# Mutating a nanobody against a bacterial phosphotyrosine protein phosphatase I domain-containing protein

Target sequence: MNSLFICSRNQWRSPTAERVFAVGYGISTRSAGTSKHAKHRISAKDIAWADMIFVMEQKHKQNIKEKFPNQLQHKKVMVLDIPDDYHYMDEELIEILTEAMQPYLP

Starting nanobody (VHH), numbered sequentially along the chain: QLQLVESGGGLVQAGGSMRLSCAASGTLSNTLMGWHRQAPGKQRELVAKILGENTEYDDSVKGRFTISRDNTKNTVYLQMNSLKVEDTAVYYCAALVFSPGAKRYWGQGTQVTVSS

Computed backbone of the complex, before any changes:
């Protein structure tokens, strides 16, 4: 299962999810950001690669649907509702991400 | 069940150095390891964490403390230099195992007392 994690700047939330779920659950992961200043800006190639797309907030879902309407026609986009309150690999962030991801993890 | 055993604590004069060790009963490869501390009357706070080659430190200890690990011994270390009285606390080794479900394990703690 190819899982794509998305937040705004691709610095904290989405890179944490990318590493935790690859390391802990052995799934294929990528992360990206919606901002022009993101470490890795989301691309059509990322969307094509993904089986499932997980965004941290509703605004991220709205942003990618606006930018990539055709590429997302057959893609599931799940909103995890993870607030922008955490730095990379924050232990609480890992816990709340893992809880939100439970339905989708092997 | 992961077990963690700390050692190396004790009494040290301000300006001195001390090394803490945390021996784990299993592999640390899929685990976020950390040192936390709790001073009297305060909440437990993160001091340092390590995953793979990535380390991170609380601002109060940057440049003075170094977290490291030896994967052949399943052991994590905290080298503490230039110790200050405010570093006095019980130091706990912690592991956050990512799978299945994020699970946190704690050692029993080791006392570090810094005297002036």
């Amino acid at each position: 299962m190819n899982s794509l994690f998305i937040c705004s700047r691709n610095q904290w939330r989405s890179p944490t999810a990318e590493r935790v779920f690859a390391v802990g659950y052995g799934i294929s992961t990528r992360s990206a950001g919606t901002s022009k200043h993101a470490k890795h800006r989301i691309s059509a190639k990322d969307i094509a690669w993904a089986d499932m797309i997980f965004v941290m907030e509703q605004k991220h879902k709205q942003n990618i649907k606006e930018k990539f309407p055709n590429q997302l026609q057959h893609k599931k986009v799940m909103v995890l509702d993870i607030p922008d309150d955490y730095h990379y690999m924050d232990e609480e962030l890992i816990e709340i991400l893992t809880e939100a991801m439970q339905p989708y993890l092997p | 069940q992961l077990q963690l055993v700390e050692s190396g604590g004790g009494l040290v004069q301000a300006g001195g150095s001390m090394r803490l060790s945390c021996a784990a009963s299993g592999t640390l490869s899929n685990t976020l390891m950390g040192w936390h501390r709790q001073a009297p009357g305060k909440q437990r706070e993160l001091v340092a964490k390590i995953l793979g080659e990535n380390t991170e430190y609380d601002d109060s200890v940057k440049g003075r403390f170094t977290i490291s690990r030896d994967n052949t011994k399943n052991t994590v270390y905290l080298q503490m230099n230039s110790l200050k009285v405010e570093d006095t606390a019980v130091y706990y080794c912690a592991a956050l195992v990512f799978s299945p479900g994020a699970k946190r394990y704690w050692g029993q703690g080791t006392q570090v007392t810094v005297s002036s």

All structures and binding effects here are computed, and none has been tested by experiment.

## N30Y

Binder Asn30, in CDR1, rests against target Val23. With N30Y in place, the binder is predicted to fall far short of the starting design. The mutant has no reliable placement on the target, so its contacts are unknown, though a rigid aromatic ring may fit poorly beside this helix. The starting design remains the template, the best design so far and the basis for the next mutant.

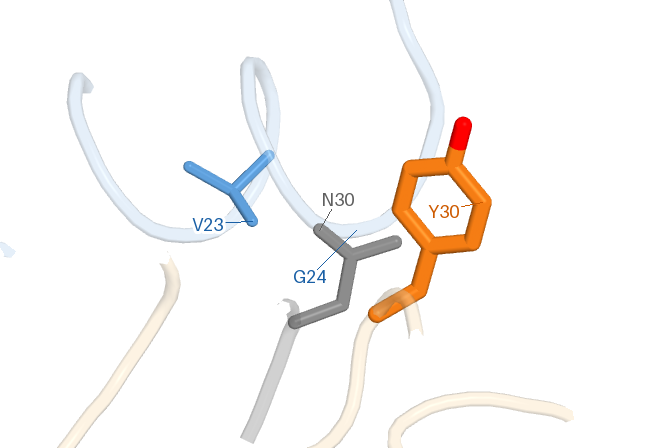
N30Y beside target Val23 and Gly24, with the old side chain gray, the new one orange and target residues blue. In every panel, a dashed line is a polar contact in that particular model; the description keeps to bonds found in a majority of the models.

## S99G

Binder Ser99, in CDR3, hydrogen-bonds to the backbone of target Gly24 and packs against Gly24 and Tyr25. With S99G, the modelled association seems to deteriorate sharply, and the template stays. No dependable binding mode emerges. Glycine removes the hydroxyl and makes the loop more flexible, and either change could explain the loss.

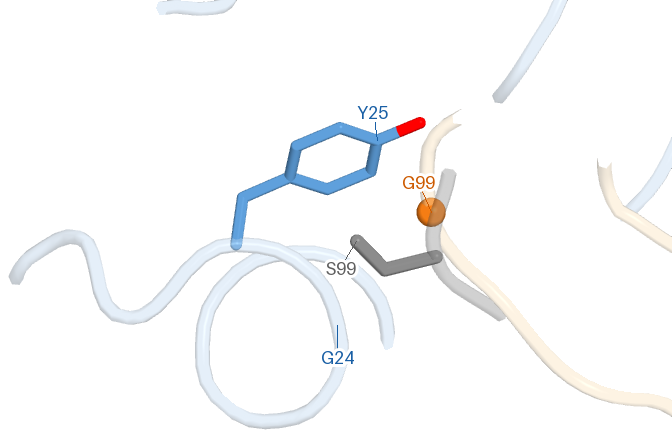
S99G next to target Gly24 and Tyr25.

## N30F/N54I/R104K

Binder Asn30 contacts target Val23, Asn54 in CDR2 grazes target Arg19, and Arg104 in CDR3 forms salt bridges with target Glu91 and Glu95. This mutant, set against the template, is a far weaker binder in the prediction and is dropped. Its placement is uncertain, and no single mutation can be blamed. Phe30 again brings a ring, while Lys104 keeps the charge but lacks the broad guanidinium group that can span two carboxylates.

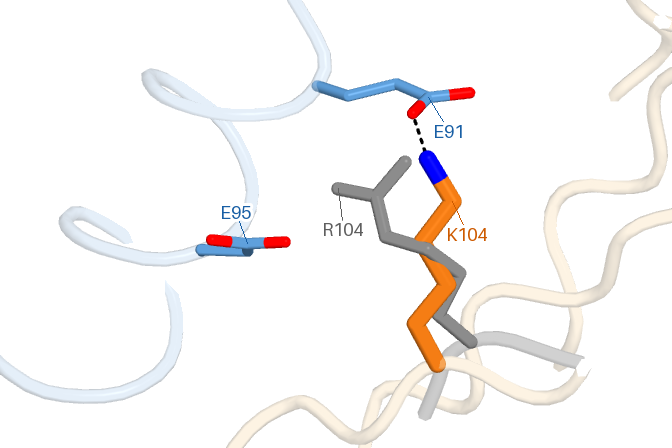
R104K with target Glu91 and Glu95.

## A102K

Binder Ala102, in CDR3, lies against Glu95 and Thr98 on a target helix. A102K is expected to lower affinity greatly and is not kept. The model finds no convincing complex. Although the nearby glutamate might seem to invite a positive charge, a site that fits a methyl group probably has too little room for lysine.

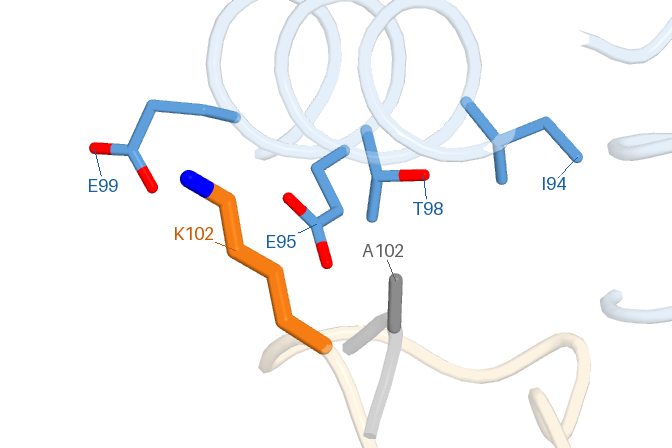
A102K, laid onto the template's pose, near target Ile94, Glu95, Thr98 and Glu99.

## K49L

Binder Lys49, in CDR2, hydrogen-bonds to the backbone of Met89 in a target loop. The predicted binding outlook for K49L is negative, so Lys49 stays. The mutant's contacts cannot be assigned with confidence, but a leucine side chain cannot donate a hydrogen bond, which is a plausible cause.

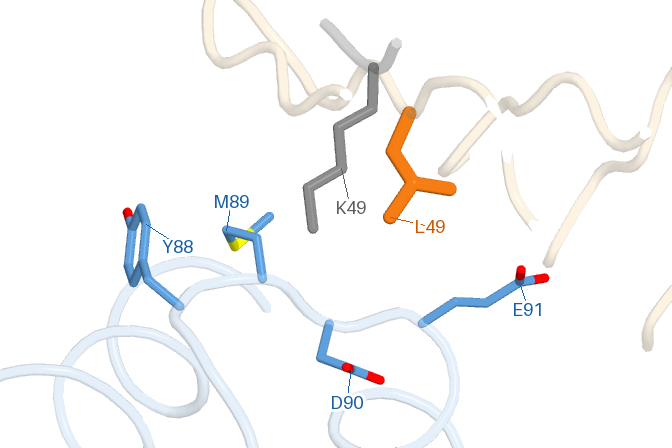
K49L beside target Tyr88, Met89, Asp90 and Glu91.

## N54L

Binder Asn54 makes only glancing contact with target Arg19. With N54L in place, the binder appears to outbind the template in the model. Leu54 packs against target Tyr88 and Met89, whose aromatic ring and thioether likely suit a nonpolar partner better than a polar amide. This mutant becomes the template.

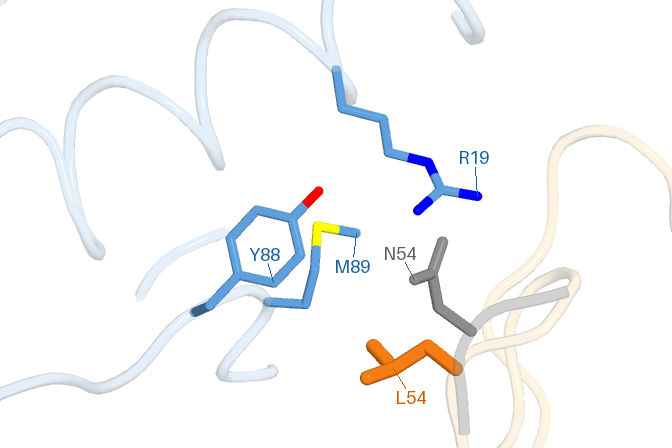
N54L among target Arg19, Tyr88 and Met89.

## E56I

Binder Glu56, in CDR2, just brushes target Tyr88. With E56I, the predicted association seems to hold at about the same level.

Ile56 packs against target Tyr88 and Met89, binder Lys49 gains a salt bridge to target Glu91, and binder Leu51 reaches target Val20 and Val23. However, binder Phe98 loses target Val23, and binder Ser99 loses its hydrogen bond and packing with target Gly24. The CDR2 gains may be cancelled by the CDR3 losses. The template keeps Glu56.

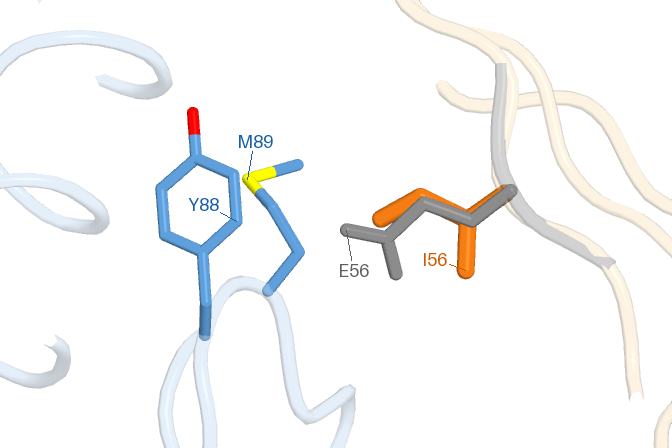
E56I near target Tyr88 and Met89, with the old binder laid onto the new pose.

## S99G/P100N/G101F

In the binder's CDR3, Ser99 hydrogen-bonds to target Gly24, Pro100 skims target Tyr25, and the Gly101 backbone hydrogen-bonds to that tyrosine. Set against the template, the triple mutant is computed to be a weaker binder and is set aside.

Gly99 makes a backbone hydrogen bond to target Tyr25, while Asn100 and Phe101 scarcely reach target Gln102 and Thr98, respectively. Binder Lys49 and Leu51 gain packing, but Leu96 loses target Glu91, and Phe98 loses target Val23 and its bond to Tyr25. The rebuilt turn probably fits less closely, though the mutations' effects cannot be separated.

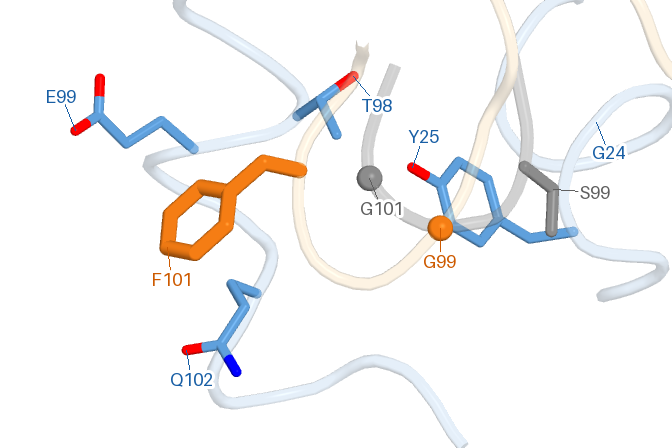
S99G and G101F with target Gly24, Tyr25, Thr98, Glu99 and Gln102.

## N30K/E53D/F98L

In this template, binder Asn30 only grazes target Val23, and Glu53 in CDR2 has no stable contact. Binder Phe98 covers target Val20, Val23, Gly24, Met89 and Ile94, with a backbone hydrogen bond to Tyr25. N30K/E53D/F98L is expected to raise affinity and becomes the template.

Lys30 packs against target Gly24, Asp53 has no steady partner, and Leu98 retains only target Val20, Val23 and Gly24. Binder Leu51 gains target Val23, and binder Leu54 gains target Arg19. A smaller residue at 98 may let CDR2 settle closer, but the credit belongs to the three mutations together.

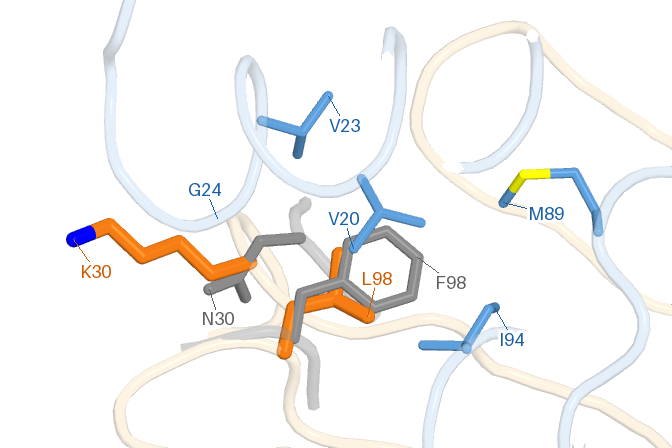
F98L and N30K with target Val20, Val23, Gly24, Met89 and Ile94.

## L96H

Binder Leu96, in CDR3, sits against target Glu91 and Ile94. The computed binding outlook for L96H is strongly negative, and the template is unchanged. No trustworthy pose results. A flat, polar imidazole probably matches the hydrocarbon surface of these target side chains less well than leucine does.

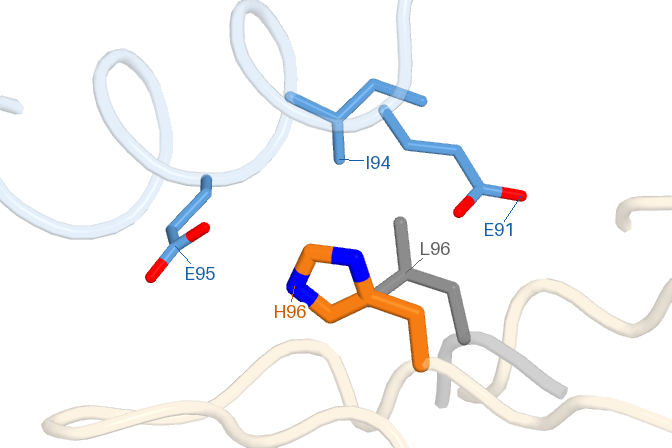
L96H facing target Glu91, Ile94 and Glu95.

## S99M

Binder Ser99 still hydrogen-bonds to the target Gly24 backbone and touches Gly24 and Tyr25. With S99M in place, the binder is predicted to underperform the template by a wide margin, so Ser99 stays.

Met99 makes only a backbone hydrogen bond to target Tyr25. Other contacts shift: binder Leu51 trades target Arg19 for Val20, Leu96 trades target Glu91 for Glu95, and Leu98 gives up target Val23 while bonding to Tyr25. Losing the small hydroxyl side chain likely unseats the loop.

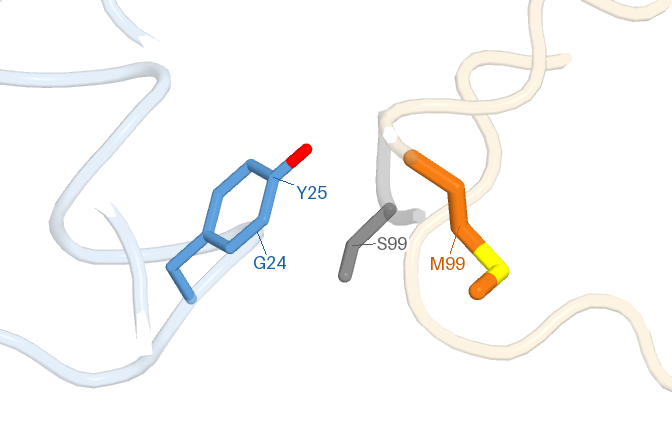
S99M beside target Gly24 and Tyr25.

## S99P

Proline now replaces the same binder serine, which lies against target Gly24 and Tyr25. With S99P, the modelled association seems to deteriorate severely, and the mutant is discarded. It cannot be placed reliably. Proline restricts the backbone, but the simplest explanation is one it shares with glycine and methionine: it has no hydroxyl to offer target Gly24.

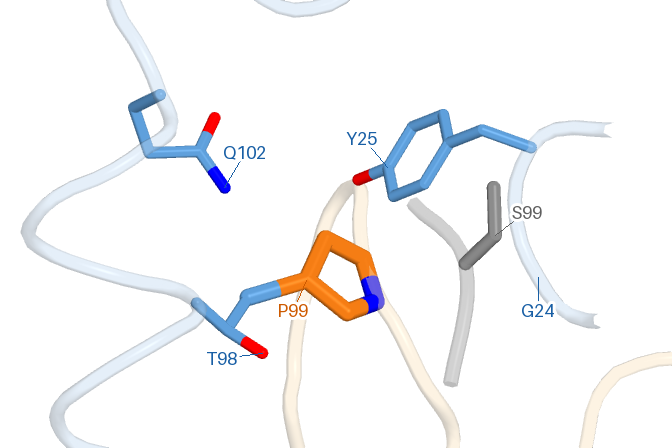
S99P near target Gly24, Tyr25, Thr98 and Gln102.

## K30H

Binder Lys30 leans on target Gly24. The K30H mutant, set against the template, is a much weaker predicted binder, and Lys30 is retained.

His30 hydrogen-bonds to the target Gly24 backbone and packs against Gly24 and Tyr25, so its own contacts do not explain the result. Binder Leu51 and Leu96 swap partners as they do in S99M, and binder Leu98 loses target Val20 while bonding to Tyr25. A ring at position 30 may push the wider interface into a poorer fit.

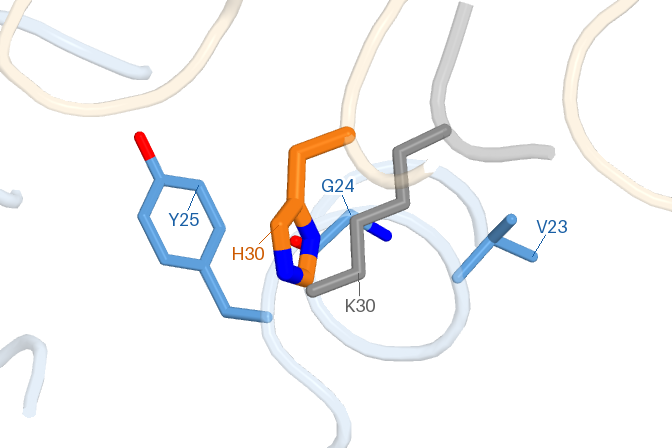
K30H with target Val23, Gly24 and Tyr25.

## L54Y

Binder Leu54 contacts target Arg19, Tyr88 and Met89. L54Y is expected to raise affinity for the target and is carried into the template. Tyr54 keeps the same partners, and binder Leu98 gains a backbone hydrogen bond to target Tyr25. The broader ring may cover this patch more fully, since aromatic faces pair well with arginine, methionine and other rings.

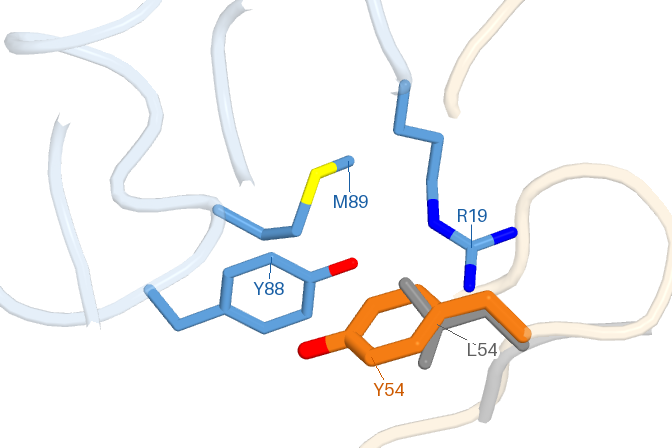
L54Y among target Arg19, Tyr88 and Met89.

## L28I/Y54L/S99P

Binder Leu28, in CDR1, has no lasting target contact. Tyr54 covers target Arg19, Tyr88 and Met89, and Ser99 bonds to target Gly24. The predicted binding outlook for this combination is strongly negative, and the template stands. The bound arrangement is unresolved. Earlier comparisons disfavor both Pro99 and the return to Leu54, which could account for the drop. The effect of Ile28 is unknown.

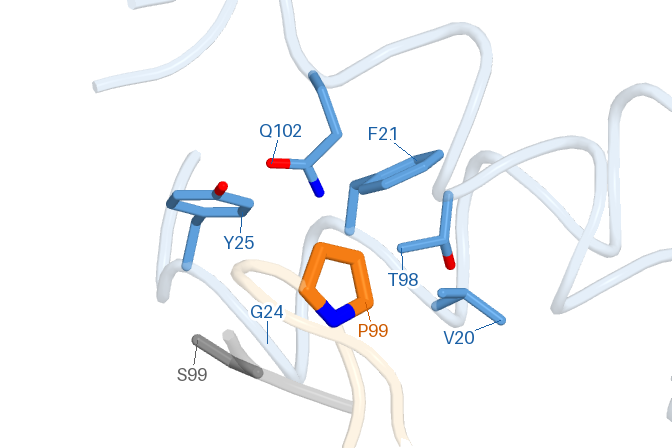
S99P with target Val20, Phe21, Gly24, Tyr25, Thr98 and Gln102.

## L51H/Y54F/L96S

Binder Leu51 touches target Arg19 and Val23, Tyr54 touches target Arg19, Tyr88 and Met89, and Leu96 touches target Glu91 and Ile94. With L51H/Y54F/L96S in place, the modelled binder appears to trail far behind the template and is not adopted. No credible complex emerges. Making two packing leucines polar probably matters more than removing the tyrosine hydroxyl, although none of these mutations is tested alone.

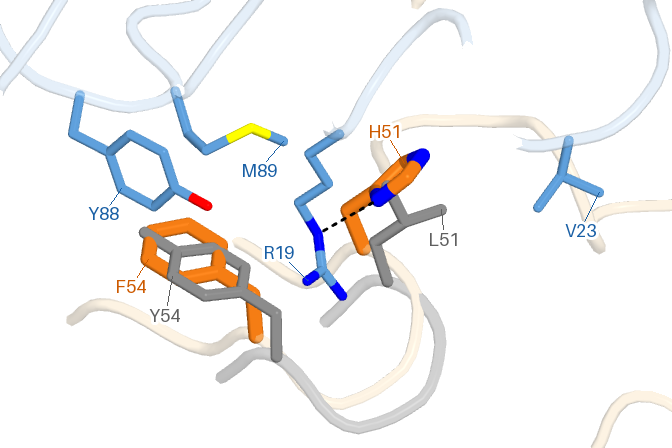
Y54F and L51H near target Arg19, Val23, Tyr88 and Met89.

## L96M/L98N/A102V

In the binder's CDR3, Leu96 meets target Glu91 and Ile94, Leu98 meets target Val20, Val23 and Gly24, and Ala102 meets target Glu95 and Thr98. With these mutations, the computed association seems to weaken greatly, leaving the template as it is.

Met96 and Val102 keep their predecessors' partners. Asn98 loses the nonpolar packing and makes only backbone hydrogen bonds, to target Tyr25 and Gln102. Binder Ser99 lets go of target Gly24, and binder Leu51 moves from target Arg19 to Val20 and Met89. The polar residue at 98 is a likely contributor, but its effect is not isolated.

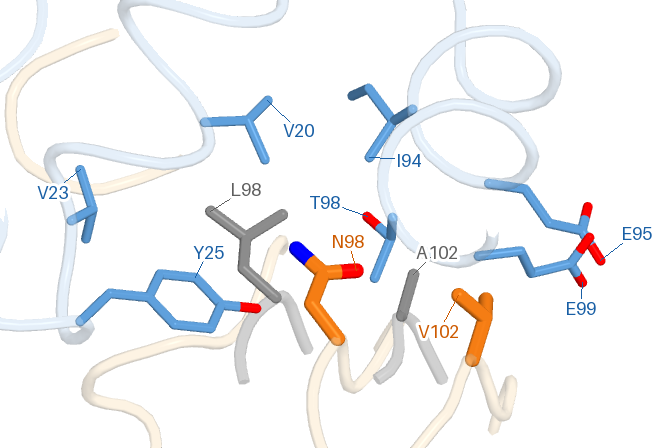
L98N and A102V with target Val20, Val23, Tyr25, Ile94, Glu95 and Thr98.

## L96I

Binder Leu96, against target Glu91 and Ile94, is exchanged for its isomer. L96I is expected to lower affinity steeply and is not kept. Ile96 contacts target Glu91 and Glu95 but misses Ile94, and binder Ala102 loses target Glu95. Taken with L96H, this suggests that the site depends on leucine's shape as well as its nonpolar character.

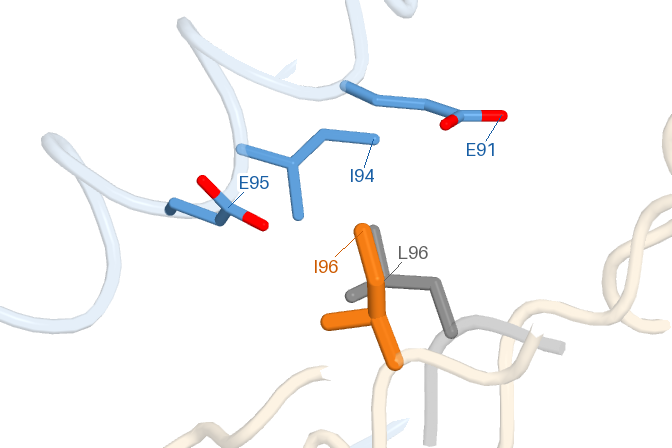
L96I facing target Glu91, Ile94 and Glu95.

## N30K/E53D/N54Y/F98L

The best design overall carries these four mutations and is predicted to bind far better than the starting nanobody. Its interface is modelled with confidence and includes a salt bridge from binder Asp53 to target Arg19, which is not evident when Asp53 is first introduced.

Final sequence: QLQLVESGGGLVQAGGSMRLSCAASGTLSKTLMGWHRQAPGKQRELVAKILGDYTEYDDSVKGRFTISRDNTKNTVYLQMNSLKVEDTAVYYCAALVLSPGAKRYWGQGTQVTVSS

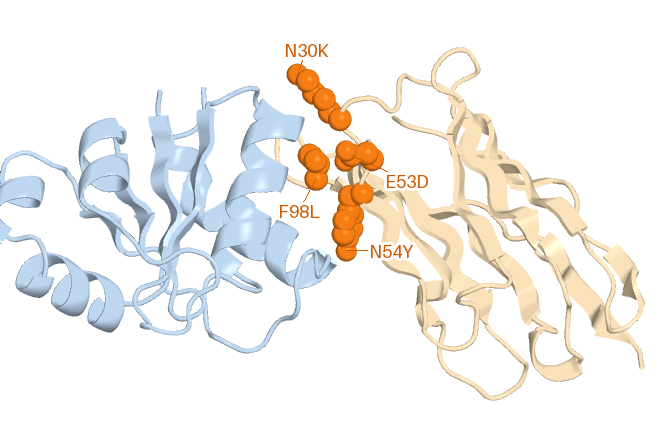
The whole final complex, with the target pale blue, the binder pale orange and side chains that differ from the start as orange spheres.

## What this target wants from a binder

The predictions favor a closely fitted CDR3. Binder Ser99 supplies a small hydroxyl for the target Gly24 backbone, and Leu96 has the shape to reach target Ile94. Binder position 98 suits a nonpolar side chain over target Val20 and Val23, with leucine in the best design. Compact Ala102 lies against target Glu95 and Thr98. Binder Gly101 bonds to target Tyr25 and Arg104 pairs with target Glu91 and Glu95, though neither is varied alone.

In CDR2, the clearest predicted gain is at binder position 54, where leucine improves on asparagine and tyrosine improves on leucine against target Arg19, Tyr88 and Met89. The models also favor a hydrogen-bond donor, Lys49, for the target Met89 backbone and, less certainly, a nonpolar Leu51.

They disfavor rings at binder position 30, a long charged side chain at 102, polar replacements for the packing leucines, and every substitution tried at 96 and 99. New local contacts appear to help only when the rest of the interface keeps its fit.